Q: What is the target, and where does the binder sit?

A: It is a stress-response A/B barrel domain-containing protein from Micrococcaceae. The binder, a nanobody, sits on a largely helical surface and its neighbouring loops. All structures and binding effects here are computed, not measured.

Q: The target sequence is MTDDAENEREISLTRPDYGPGIVRHIVLFRYRDDIDGKDLQEIEQKFHEIQTSKRDGRPYILSIESGAQNSPEGLGQGFHQAYIVSFASQGDRNYYVGEPLITDPALYDPMHHAFKSFITNYISGQESSVLVFDLHVQAPQ

The starting nanobody, numbered sequentially along its chain, is QVQLQESGGGLVQAGGSLRLSCAASGSNISKKIMGWYRQAPGKQREFVAISIADVTLYAGSVKGRFTISRDNAKNTVYLQMNSLEPEDTAVYYCNVFRNWRNYWGQGTQVTVSA

The first trial is I33→L/Y58→H/F97→V. In CDR1, I33 rests against target H113; in CDR2, Y58 grazes target K46; in CDR3, F97 lies across target K116, S117 and T120. Should this set go into affinity maturation?

A: No, it is predicted to undermine binding severely. No reliable pose emerges, and the three mutations cannot be judged separately.

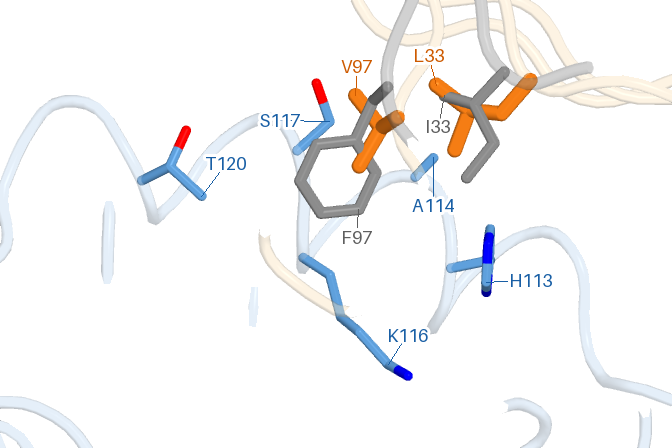
F97→V and I33→L near target H113, K116, S117 and T120, with old side chains gray, new ones orange and target residues blue. Only one of the repeated predictions is pictured each time, with dashes for its possible hydrogen bonds; the text follows the consensus of the predictions, so the two can differ.

Q: V55 in CDR2 touches target P110 and M111. Is V55→P predicted to be the better binder?

A: No, predicted worse, with an uncertain pose. Proline restricts the backbone and may distort the loop.

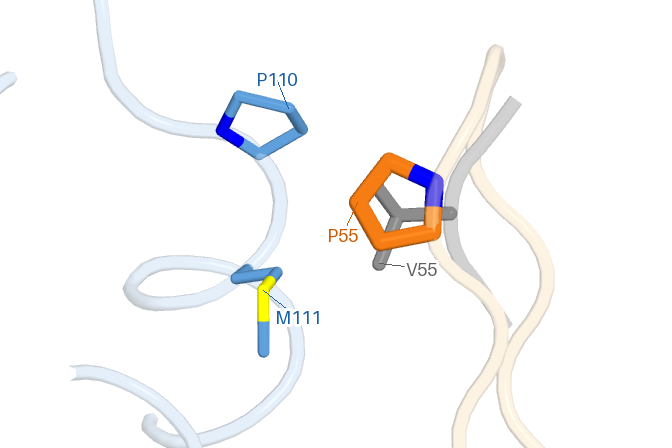
V55→P overlaid on the parent's pose, beside target P110 and M111.

Q: I52 in CDR2 leans on target P110 and H113. What does I52→E do?

A: It impairs predicted binding, and no dependable pose results. A carboxylate is probably costly to bury against these rings.

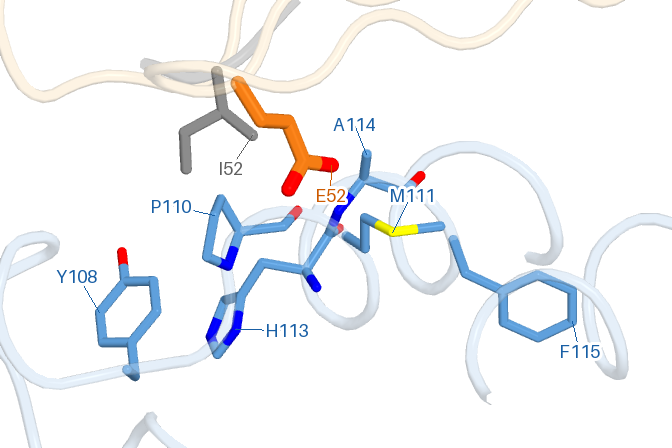
I52→E overlaid on the parent's pose, near target Y108, P110 and H113.

Q: I50 in CDR2 contacts target A114, S117 and F118. Does I50→S enhance binding?

A: No, predicted binding is about the same, and the parent stays. Serine only brushes target A114 and S117, so isoleucine's bulk seems dispensable.

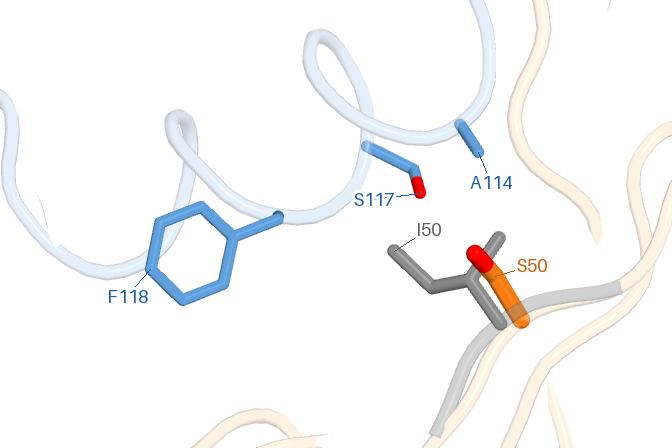
I50→S with target A114, S117 and F118.

Q: Next is I33→Y/Y58→R/F97→L, replacing the residues that meet target H113, K46 and the K116–T120 stretch, respectively. Is it expected to enhance or reduce affinity?

A: It is expected to reduce it greatly. The pose is unresolved, so contacts cannot explain the loss or single out a mutation.

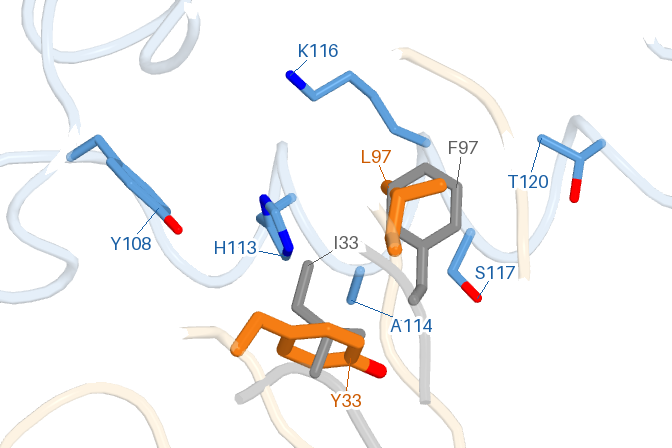
F97→L and I33→Y near target Y108, H113, K116 and S117.

Q: Should I33→A, changing only the residue against target H113, go into affinity maturation?

A: Yes, it gives a large predicted boost and becomes the parent. Alanine hardly reaches target H113, which the binder's F97 now contacts. Removing bulk plausibly lets the aromatic ring settle against the helix.

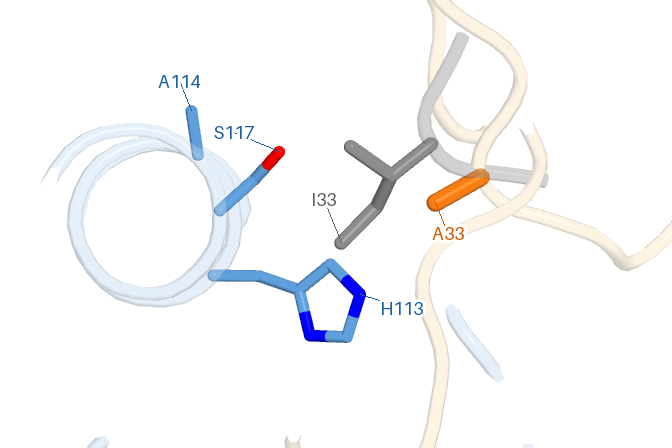
I33→A with target H113, A114 and S117.

Q: A33 now just skims target H113. Is A33→V predicted to be the better binder?

A: No, predicted worse. Valine restores fuller contact with H113, but binder F47, I52 and L57 lose target F118, Y108 and A114, respectively. A branched side chain here may prop the surfaces apart.

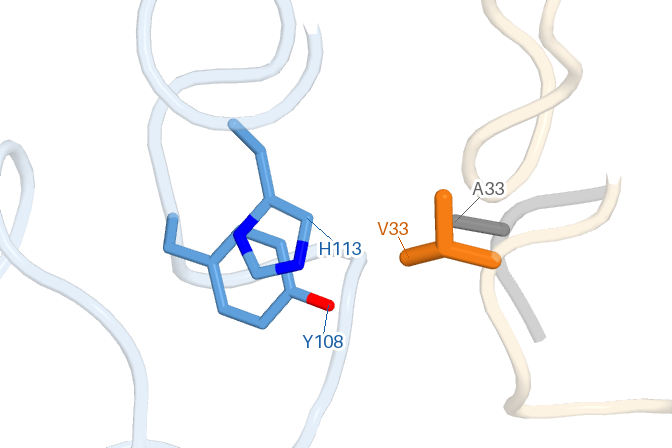
A33→V with target Y108 and H113.

Q: In this parent, V55 rests on target P110. What does V55→L do?

A: It impairs predicted binding, although leucine reaches both target P110 and M111. The contacts don't explain the drop. Valine may simply suit the loop's shape better than leucine or proline.

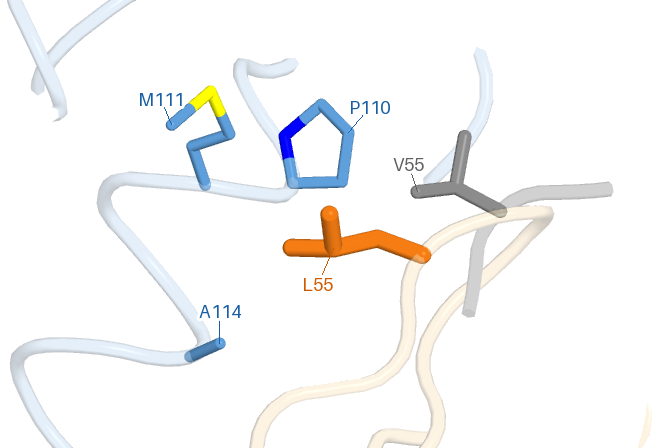
V55→L with target P110, M111 and A114.

Q: L57 in CDR2 touches target A114. Does L57→M enhance binding?

A: Yes, predicted binding improves, and this becomes the parent. Methionine reaches target K46, A114, F115 and F118, while binder A53 gains target P110 and binder W100 gains target Q126. The flexible, unbranched chain probably fits this mostly nonpolar pocket better.

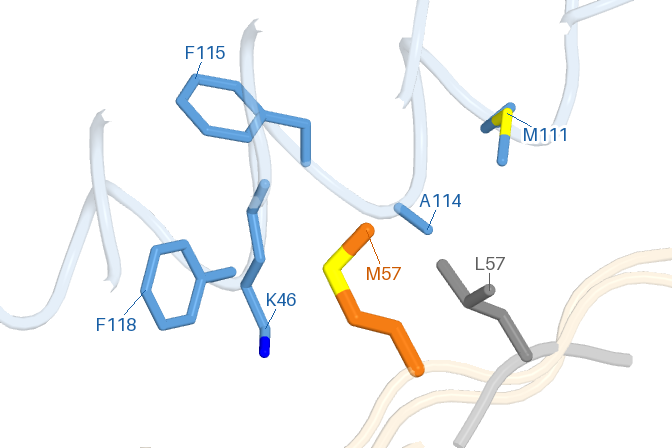
L57→M with target K46, A114, F115 and F118.

Q: Now comes A33→S/Y58→L/F97→Y. A33 skims target H113, Y58 makes a backbone hydrogen bond to target K46, and F97 covers target H113, K116, S117 and T120. Is this expected to enhance or reduce affinity?

A: It is expected to reduce it. The new residues keep those contacts, and serine also brushes target S117. Binder R98 gains a salt bridge to target E99, but the framework rearranges its contacts, losing hydrogen bonds from Q44 to target R32 and from F47's backbone to target N121. No single mutation can be blamed.

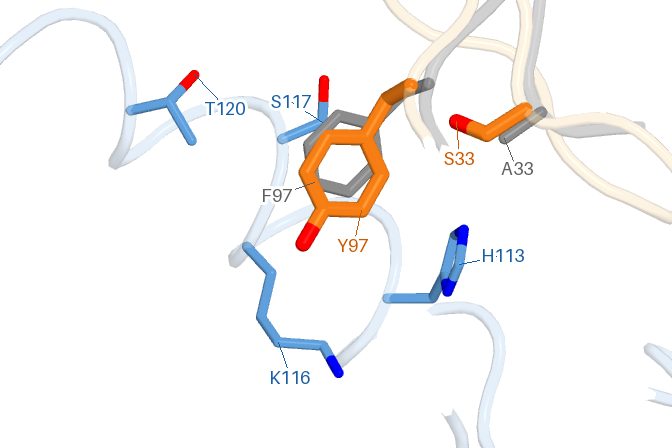
F97→Y and A33→S with target H113, K116, S117 and T120.

Q: Should A33→D, at that light contact with target H113, go into affinity maturation?

A: No, it is predicted to undermine binding. Aspartate hydrogen-bonds to target Y108 but lies near the like charge of target E99. Binder F97 loses target H113, and binder A53 loses target P110. Repulsion and lost packing likely outweigh the new bond.

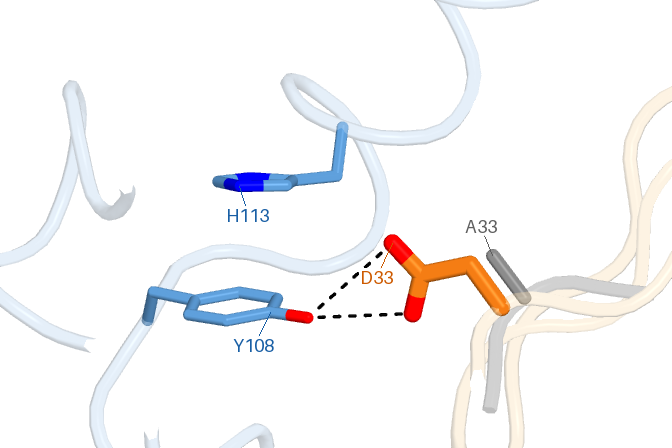
A33→D with target Y108 and H113.

Q: Consider N28→S/M34→I/A53→R. N28 and M34 in CDR1 have no lasting target contact, while A53 in CDR2 touches target P110. Is this variant predicted to be the better binder?

A: Yes, predicted better, and all three mutations enter the parent. Arginine hydrogen-bonds to the backbone of target P105 and Y108 and lies along P105, A106 and P110. Its long chain and hydrogen-bond donors suit a loop with exposed carbonyls. S28 and I34 still make no lasting contact, so arginine is the likeliest contributor, though it is not isolated.

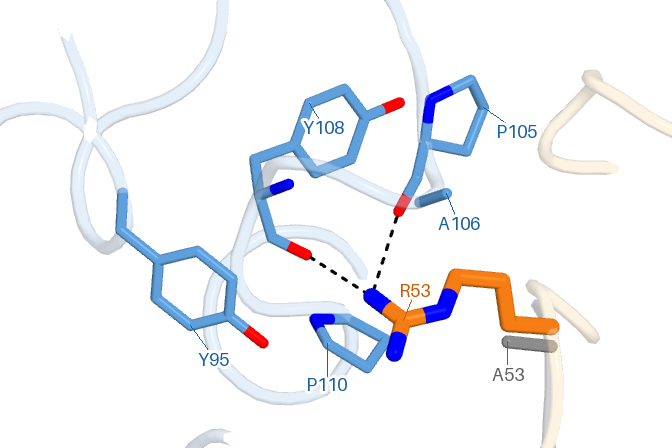
A53→R with target P105, A106, Y108 and P110.

Q: M57 sits among target K46, A114, F115 and F118. What does M57→E do?

A: It sharply impairs predicted binding. Glutamate forms a salt bridge with target K46 but gives up the other three residues, and binder G60 loses its backbone hydrogen bond to target E42. An ion pair apparently cannot replace the nonpolar fit.

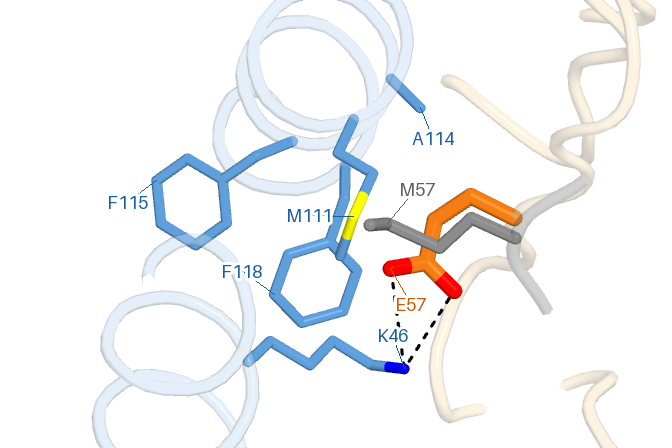
M57→E with target K46, A114, F115 and F118.

Q: F97 lies against target H113, K116 and S117. Does F97→L alone enhance binding?

A: No, it reduces predicted binding. The pose shifts, placing leucine against target P105 and Y108. Binder Y37 loses its hydrogen bonds to target S117 and T120, and binder K63 approaches the like charge of target K46. Phenylalanine's broad ring probably helps hold the nanobody in register on the helix.

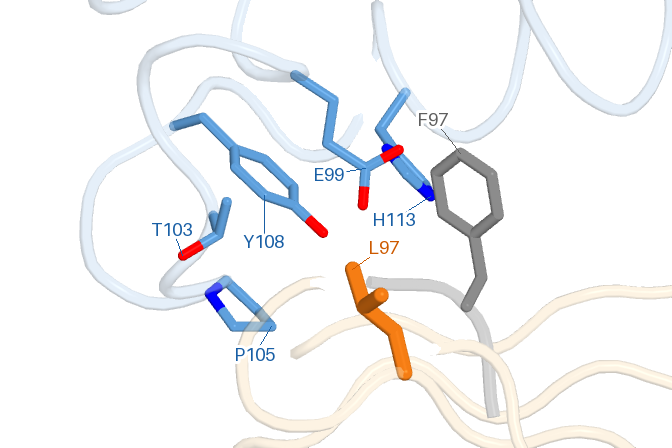
F97→L with the parent overlaid on the new pose, near target P105, Y108 and H113.

Q: Take I50→Y/R53→S/R98→Y. I50 touches target A114, R53 grips the target's P105–P110 loop, and R98 in CDR3 grazes target E99. Is this expected to enhance or reduce affinity?

A: It is expected to reduce it greatly. Y50 hydrogen-bonds to target H113 and contacts A114 and S117, and Y98 rests on target E99. However, S53 only brushes target P105, and binder F47 loses target S117 and N121. Losing arginine's grip and crowding position 50 are both plausible causes, and this trial cannot separate them.

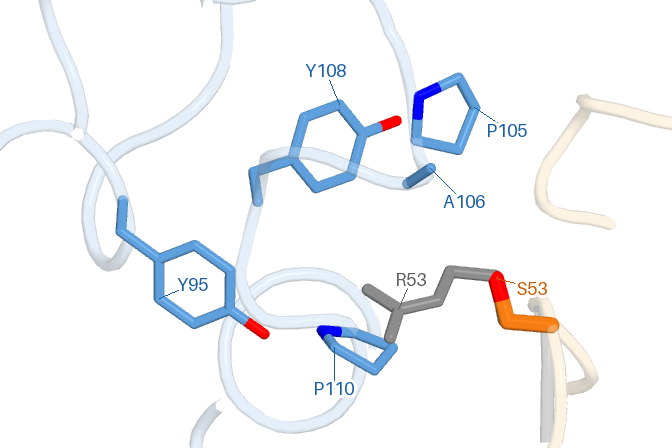
R53→S with target P105, A106, Y108 and P110.

Q: Which design is best overall?

A: The one carrying N28→S/I33→A/M34→I/A53→R/L57→M. It is predicted to bind far better than the start, with a confidently modelled interface.

Its sequence is QVQLQESGGGLVQAGGSLRLSCAASGSSISKKAIGWYRQAPGKQREFVAISIRDVTMYAGSVKGRFTISRDNAKNTVYLQMNSLEPEDTAVYYCNVFRNWRNYWGQGTQVTVSA

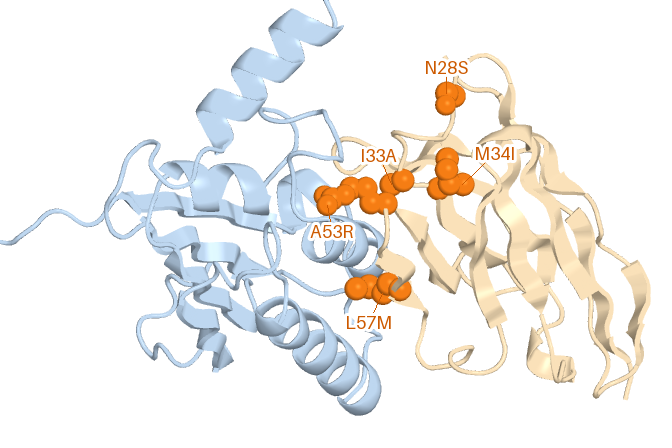
The final complex, with the target pale blue, the binder pale orange and side chains that differ from the start as orange spheres.

Q: What does this target want from a binder?

A: The predictions favor close, mostly nonpolar packing along the target's P110–N121 stretch, with hydrogen bonds around it. On the binder, that means a small alanine at 33, leaving room for phenylalanine at 97 against target H113. It also means methionine at 57, reaching target F115 and F118, and isoleucine at 52 and valine at 55 around target P110. Arginine at 53 appears to suit the backbone of the target's P105–Y108 loop, though its evidence comes from combined mutations. Position 50 tolerates serine in the starting design.

Binder Y37, Q44, F47 and W100 also form part of the modelled interface, but no trial tests them. The predictions argue against extra bulk at 33, acidic residues at 33, 52 or 57, proline or leucine at 55, and leucine at 97. A new hydrogen bond or salt bridge is not favored when it costs the surrounding packing.